The starting design is a nanobody directed at a SnoaL-like domain-containing protein from Paenibacillaceae. Its CDR3 loop reaches in among the target's helices and strands, while CDR1 and CDR2 lie against a neighbouring loop and strand. All structures and binding outcomes here are computational predictions, not experimental measurements.

Target sequence: MMSREMKDMIDSYVQAYNTFDIEGMMSFLHDDITFRNIAGGEITTQTQGIQQFRELAQQSAAMFAVRCQTITGYNMSDNCIEVGITYTGTFAVDLPNGYKSGERLELTGTSKFKIADDKIILIEDYS

Starting nanobody: EVQLVESGGGLVQPGGSLRLSCAASGVTFRNSVMGWFRQAPGKGREFVATHLNSDRIDRTNYADSVKGRFTISRDNAGNSVYLQMNSLRAEDTAVYYCLFSTFKSLNLPILYEYWGQGTQVTVSS

Modelled complex:
């Protein structure tokens, strides 16, 4: 896939994310998608296959009234694109740990995407 | 992996004081909640106190039953949380559990909760 096409795919995925379009997000994903969250060099969360990813995406989306990933930069190579991300979200509900509805979460990090068969087959979040 | 180690429990007379400590390791504590819950024999786990620390929020919350008697605090790095318990009463007798709660992941921000093993506090004449 051309670098321009990969960038457009990731931009469109993020747009679907920011508008709570879960099935729009899934449309970019390979059925065998692997998701990993990596913190301090350790895998802290992993899903395998689109069904597990959808379930986790639905859980995450339900906590927020507004969410926004902003891409801060791109680093592309053969079938791989890494993006810097700033995340902001506003909670839709009170959480059991003490956050309240209307309060804001801010995260910053890097996401790595790999492409196979014109679909996203790997997402790794680094924070 | 996040690990929580509680200490400071023990036997104390009514009106006495104890200080609980919980040391956390494994990750940074930005955008996190640390706190204390307790469980008396035959009862459910009950909220005691939390300290929420995020980029925009620095807030403590207390159960009504402990307000004015208990004080939660953190060290400067946020690696440890403390519960100063004054004017202890028989009804404060419980196992006290440390909570660490945070968000991880950019694509799928999800609430993570970690609990310590508990430390016994017994208030008895």
């Amino acid at each position: 896939m051309m670098s321009r096409e990969m960038k457009d795919m990731i931009d469109s995925y993020v747009q679907a994310y920011n508008t709570f379009d879960i099935e729009g997000m899934m449309s970019f994903l390979h059925d065998d998608i692997t998701f990993r969250n990596i913190a301090g060099g350790e895998i802290t969360t992993q899903t395998q296959g689109i069904q597990q990813f959808r379930e986790l995406a639905q859980q995450s989306a339900a906590m927020f009234a507004v969410r926004c990933q902003t891409i801060t930069g791109y680093n592309m190579s053969d079938n791989c694109i890494e993006v810097g991300i700033t995340y902001t979200g506003t909670f839709a509900v009170d959480l059991p740990n003490g956050y309240k509805s209307g309060e804001r979460l801010e995260l910053t990090g890097t996401s790595k995407f790999k492409i196979a068969d014109d679909k996203i087959i790997l997402i790794e979040d680094y924070s | 992996e996040v690990q929580l180690v509680e200490s400071g429990g023990g036997l104390v007379q009514p009106g006495g004081s104890l200080r609980l400590s919980c040391a956390a390791s494994g990750v940074t504590f930005r955008n996190s909640v640390m706190g204390w819950f307790r469980q008396a024999p035959g009862k459910g786990r009950e909220f005691v106190a939390t300290h929420l620390n995020s980029d925009r929020i620095d807030r403590t919350n207390y159960a009504d039953s402990v307000k004015g008697r208990f004080t939660i605090s953190r060290d400067n790095a946020g690696n440890s949380v403390y519960l100063q318990m004054n004017s202890l009463r028989a009804e404060d007798t419980a196992v006290y559990y440390c909570l660490f709660s945070t968000f991880k992941s950019l694509n799928l921000p999800i609430l993570y909760e970690y609990w310590g093993q508990g430390t016994q506090v017994t208030v008895s004449s």

Numbering is sequential along each chain and follows no antibody scheme. In CDR3, F103, L106, L108 and P109 meet largely hydrophobic surfaces, and N107 hydrogen-bonds to target Y13, S111 and D125. In CDR2, L52 rests on target Y99, and R59 forms a salt bridge with target E103. Each step edits the parent, the best design up to that point.

## Step 1: Y to N at position 112

Changing Y to N at position 112, in CDR3, weakens predicted binding, and the parent stays. The tyrosine hydrogen-bonds to target T45, which the shorter asparagine hardly reaches. Binder L106 also loses a backbone hydrogen bond to target Q69.

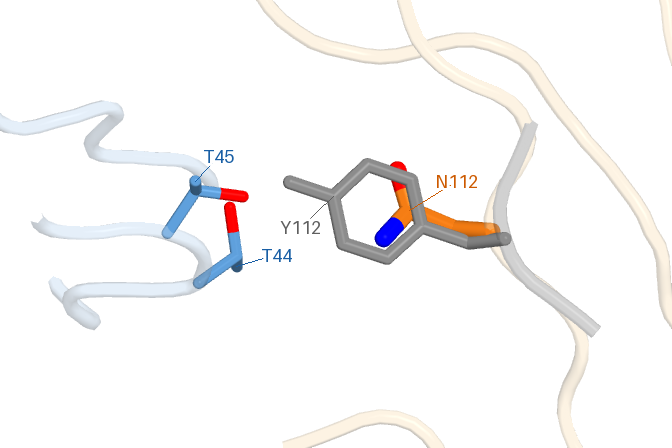
Y to N at position 112, with the old side chain in gray, the new one in orange, and target T44 and T45 in blue. Each close-up shows one of several predicted models, with close polar atoms joined by dashes; the text goes by what most predictions agree on, which may be fewer bonds.

## Step 2: F to I at position 103

With F to I at position 103, in CDR3, the design is predicted to bind better and becomes the parent. Isoleucine keeps the contacts with target M63, F91, Y99 and L105, giving up L95. The smaller hydrophobic side chain may let the loop settle differently: binder L106 and Y112 gain hydrogen bonds to target Y17 and T44, although binder S105 loses its bond to target N37.

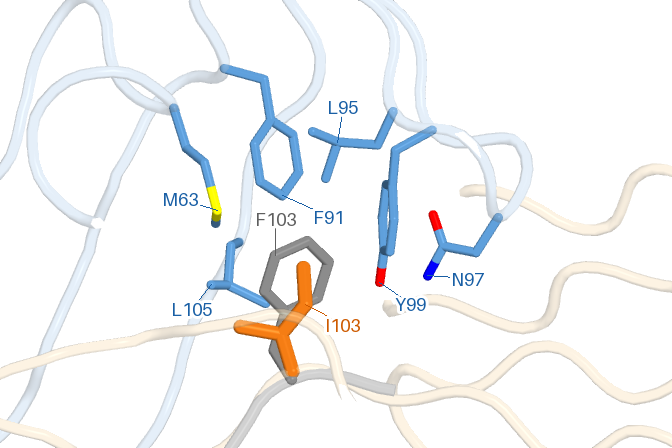
F to I at position 103, among target M63, F91, L95, Y99 and L105.

## Step 3: L to Y at position 106

The CDR3 edit L to Y at position 106 leaves predicted binding about the same and is not kept. Like leucine, tyrosine lies along target I85, L107 and G109, and it adds hydrogen bonds to the backbone of target T108 and Y126. Losses elsewhere, including backbone bonds to target Y17 and S60, may offset these gains.

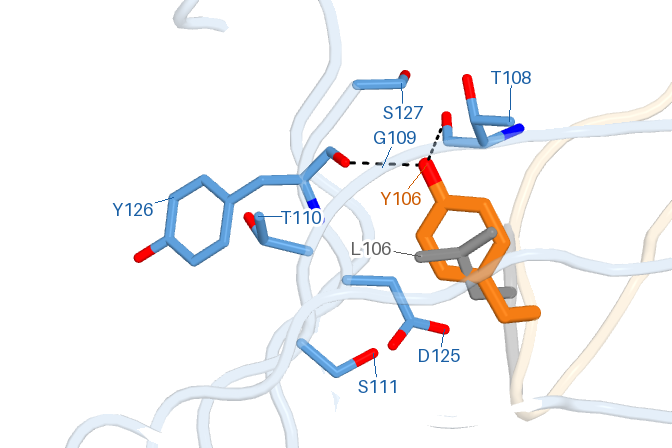
L to Y at position 106, beside target T108, G109, D125 and Y126.

## Step 4: L to D at position 52

Predicted binding is far weaker after L to D at position 52, in CDR2, so leucine stays. Both side chains contact target Y99. The likely cost is chemical: a carboxylate pressed against an aromatic ring loses water without gaining a charged partner.

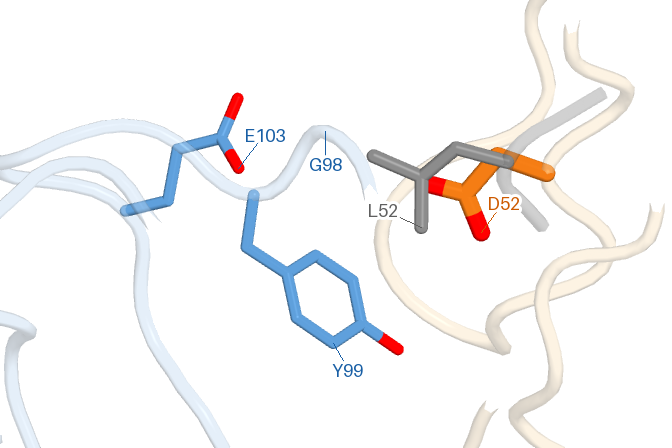
L to D at position 52, near target G98, Y99 and E103.

## Step 5: L to P at position 111

The calculation disfavors L to P at position 111, in CDR3, and the edit is dropped. Leucine lies against the target loop at P96 and N97. Proline instead touches target M63, which binder I103 no longer contacts. The lost loop contact and proline's restricted backbone could both contribute.

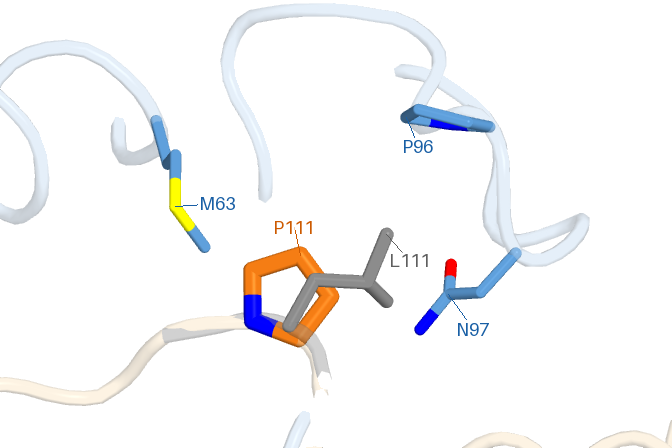
L to P at position 111, with target M63, P96 and N97.

## Step 6: Y to Q at position 112

Y to Q at position 112 makes little difference to predicted binding, and tyrosine remains. Glutamine gives up target T44 but keeps the hydrogen bond to T45. Its extra length may explain why it is tolerated where asparagine is not.

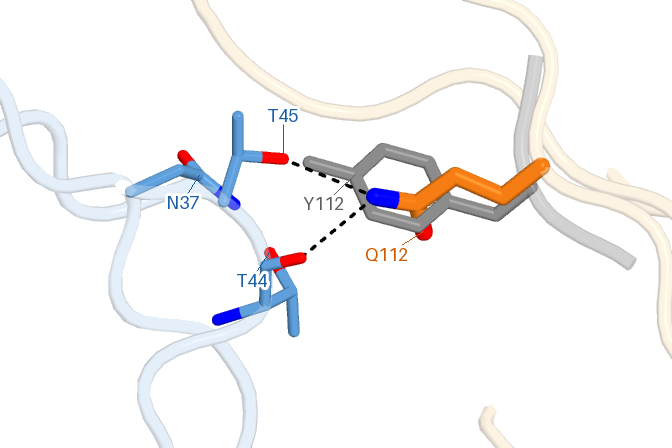
Y to Q at position 112, near target N37, T44 and T45.

## Step 7: R to F at position 56

R to F at position 56, in CDR2, is favored by the calculation and carried forward. In the parent, the arginine sits close to the similarly positive target R104. Phenylalanine lies against the target strand at R104, L105 and E106, plausibly replacing repulsion with useful packing.

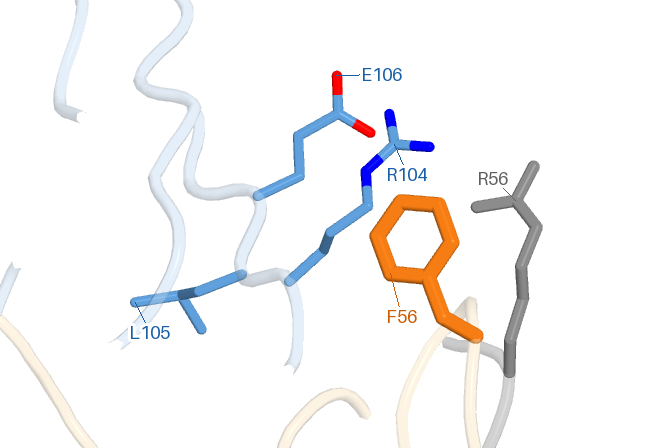
R to F at position 56, beside target R104, L105 and E106.

## Step 8: N to L at position 107

The variant with N to L at position 107, in CDR3, is predicted to bind worse and is set aside. The backbone still bonds to target Y17 and D125, but the side-chain hydrogen bonds to target Y13, S111 and D125 disappear. Leucine is similar in size, suggesting that this site needs polarity.

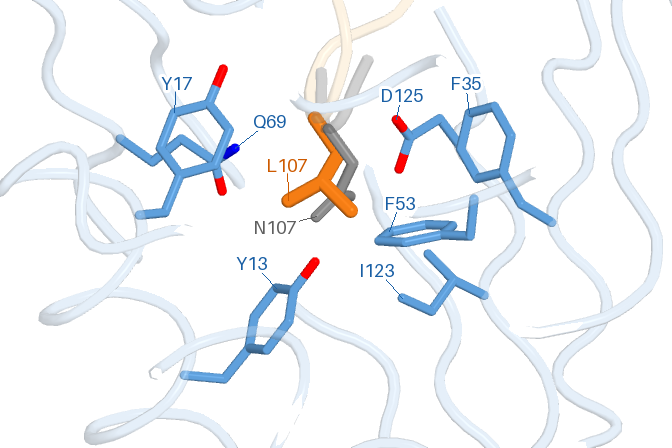
N to L at position 107, among target Y13, Y17, I123 and D125.

## Step 9: R to G at position 59

The CDR2 edit R to G at position 59 is strongly disfavored by the calculation, so the parent stands. Arginine pairs with target E103 and hydrogen-bonds to the backbone of target G98. Glycine has no side chain to do either, but the variant cannot be placed reliably on the target, leaving its contacts unknown.

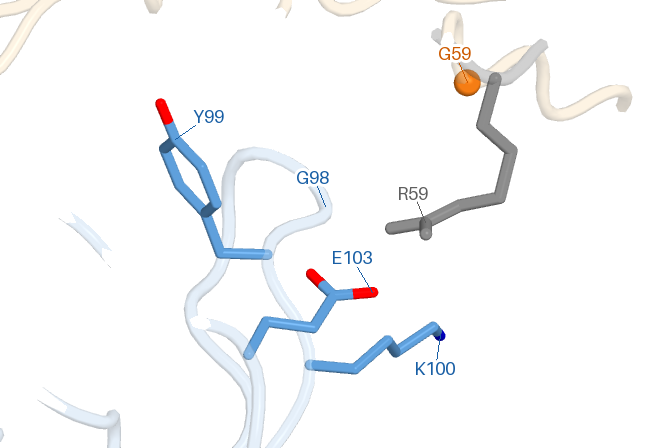
R to G at position 59, with the variant laid onto the parent's pose near target G98, Y99, K100 and E103.

## Step 10: L to P at position 108

Predicted binding holds roughly level with L to P at position 108, in CDR3, and leucine is retained. Proline keeps target F35 and L56 and exchanges F53 and A57 for S60. Neighbouring hydrogen bonds are both gained and lost, so rearrangement may compensate for the smaller side chain.

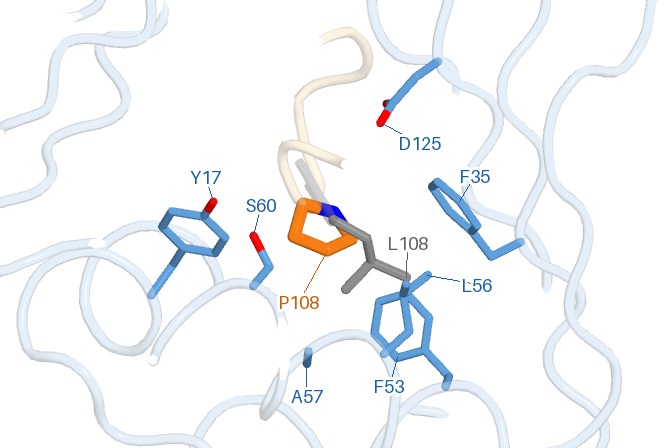
L to P at position 108, among target F35, F53, L56, A57 and S60.

## Step 11: Y to L at position 112

With Y to L at position 112, the design is predicted to bind about as well as the parent, which stays. Leucine loses the hydrogen bonds to target T44 and T45 but still rests on T44, while binder K104 gains contact with target S127. Those bonds thus appear dispensable when other contacts remain.

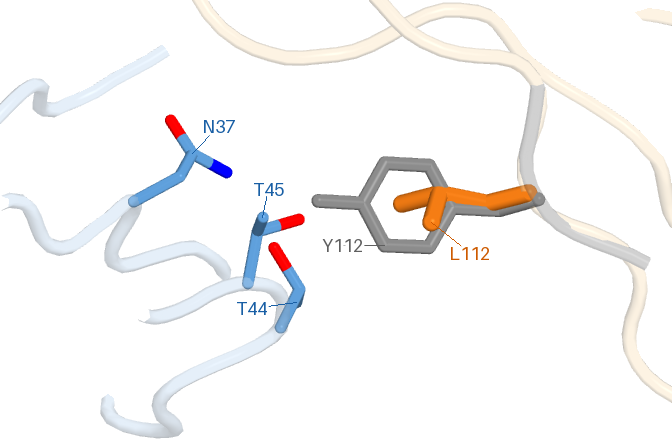
Y to L at position 112, near target N37, T44 and T45.

## Step 12: Y to Q at position 112

Y to Q at position 112, now on the parent carrying F56, again leaves predicted binding essentially unchanged and is not adopted. Glutamine hydrogen-bonds to target T44 and T45, reproducing tyrosine's polar role without its ring.

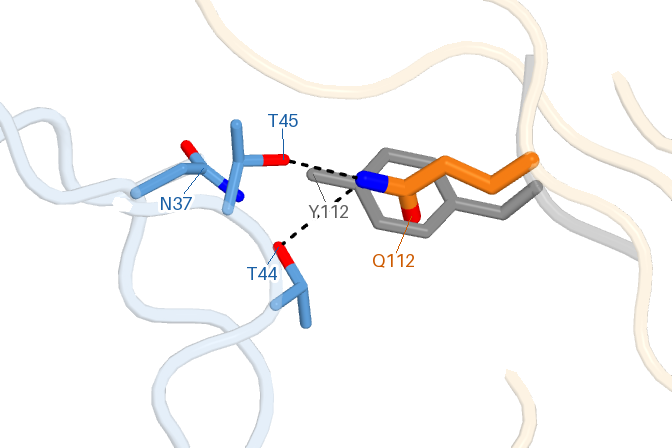
Y to Q at position 112, beside target N37, T44 and T45.

## Step 13: S to V at position 105

S to V at position 105, in CDR3, gives weaker predicted binding and is discarded. Valine keeps target N37 and reaches F35, but the hydrogen bonds to target D125 and S127 vanish. Binder L106 and N107 also lose bonds to target Q69 and S111, suggesting that serine supports the surrounding polar network.

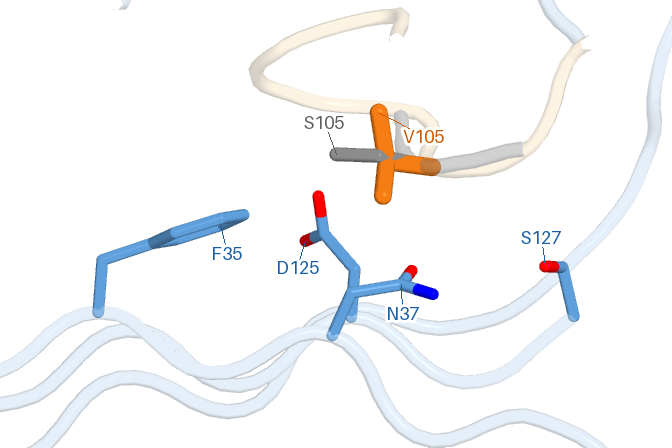
S to V at position 105, with target F35, N37, D125 and S127.

## Step 14: I to F at position 103

After I to F at position 103, which restores the starting residue, the design is predicted to bind worse, so isoleucine stays. Phenylalanine regains target L95, while binder S105 and N107 lose interactions with target S127 and I123. This agrees with step 2: touching more of the target need not mean fitting it better.

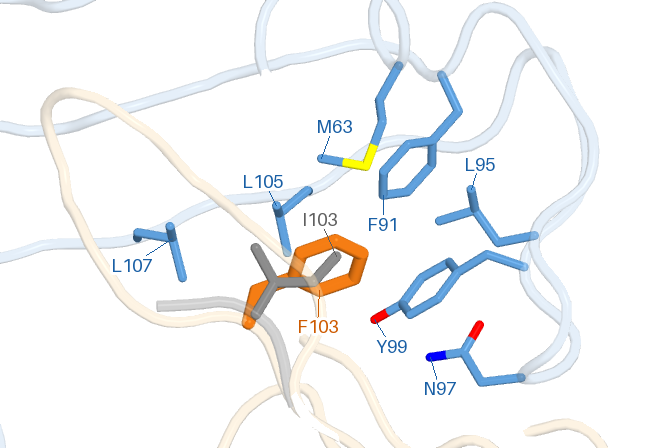
I to F at position 103, among target M63, F91, L95, Y99 and L105.

## Step 15: N to Q at position 107

The calculation is about neutral toward N to Q at position 107, and asparagine is kept. The glutamine side chain bonds to target S111 and takes Q69 in place of Y13 and D125. Together with step 8, this suggests that having an amide matters more than its exact partners.

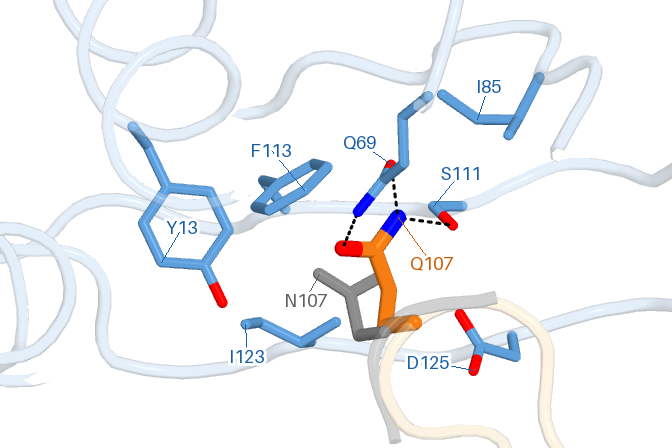
N to Q at position 107, among target Y13, Q69, S111 and D125.

## Step 16: F to L at position 56

Predicted binding is weaker with F to L at position 56, and the parent is unchanged. Leucine touches target R104 and E106 but misses L105. Since it too is uncharged, phenylalanine's advantage probably involves its broad ring as well as relief from repulsion.

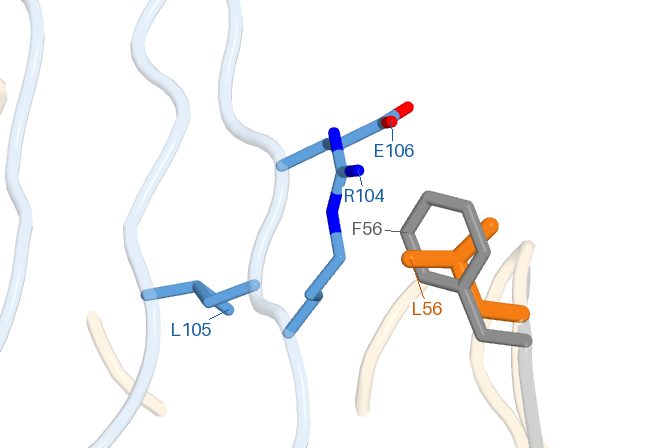
F to L at position 56, beside target R104, L105 and E106.

## Step 17: I to R at position 110

I to R at position 110, in CDR3, strengthens predicted binding and is kept. Isoleucine contacts target T45 and L56, whereas arginine only grazes T45 and M63, so its own contacts do not explain the gain. The effect may be indirect: binder L108 gains a backbone hydrogen bond to target S60, and binder S54 and L106 come against target Y99 and T108.

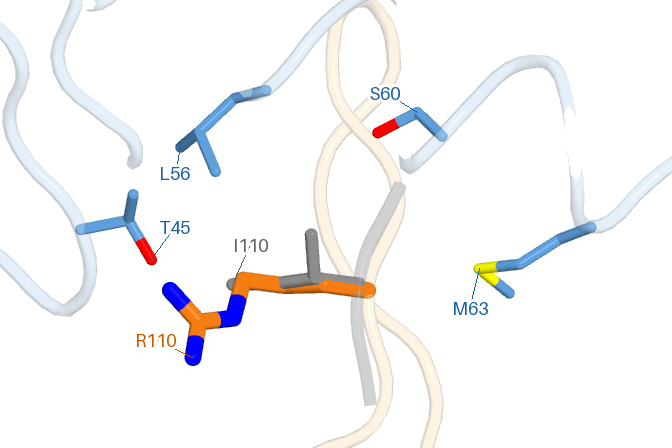
I to R at position 110, near target T45, L56, S60 and M63.

## The resulting design and the target's preferences

The best design combines F to I at position 103, R to F at position 56 and I to R at position 110. It is predicted to bind far better than the starting nanobody, and its interface is modelled with confidence.

Final nanobody: EVQLVESGGGLVQPGGSLRLSCAASGVTFRNSVMGWFRQAPGKGREFVATHLNSDFIDRTNYADSVKGRFTISRDNAGNSVYLQMNSLRAEDTAVYYCLFSTIKSLNLPRLYEYWGQGTQVTVSS

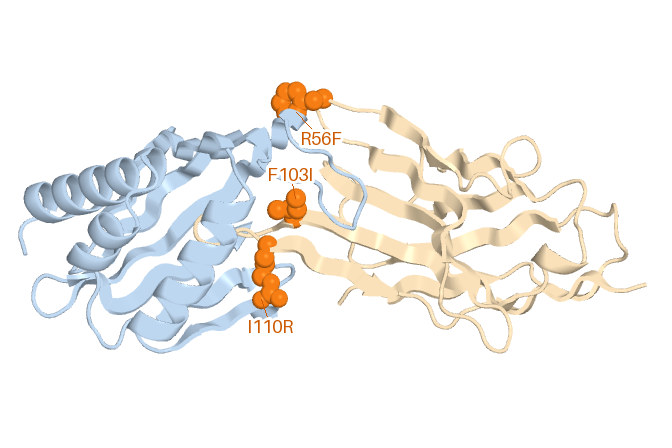
The whole final complex, with the target in pale blue, the binder in pale orange and the side chains that differ from the start as orange spheres.

The predictions favor a CDR3 that combines a polar centre with hydrophobic flanks. Binder position 105 suits serine and position 107 an amide, serving the network around target S111 and D125. Position 103 prefers isoleucine to phenylalanine against target F91, Y99 and L105, and position 111 prefers leucine to proline. Arginine is favored at 110 for unclear reasons. There is latitude for tyrosine at 106, proline at 108, and glutamine or leucine at 112.

In CDR2, the predictions favor leucine at 52 against target Y99, an aromatic ring at 56 along target R104 to E106, and arginine at 59 opposite target E103. They argue most strongly against aspartate at 52 and removal of the side chain at 59. They also advise against hydrophobic replacements at 105 and 107, and against a side chain at 112 too short to reach the target strand.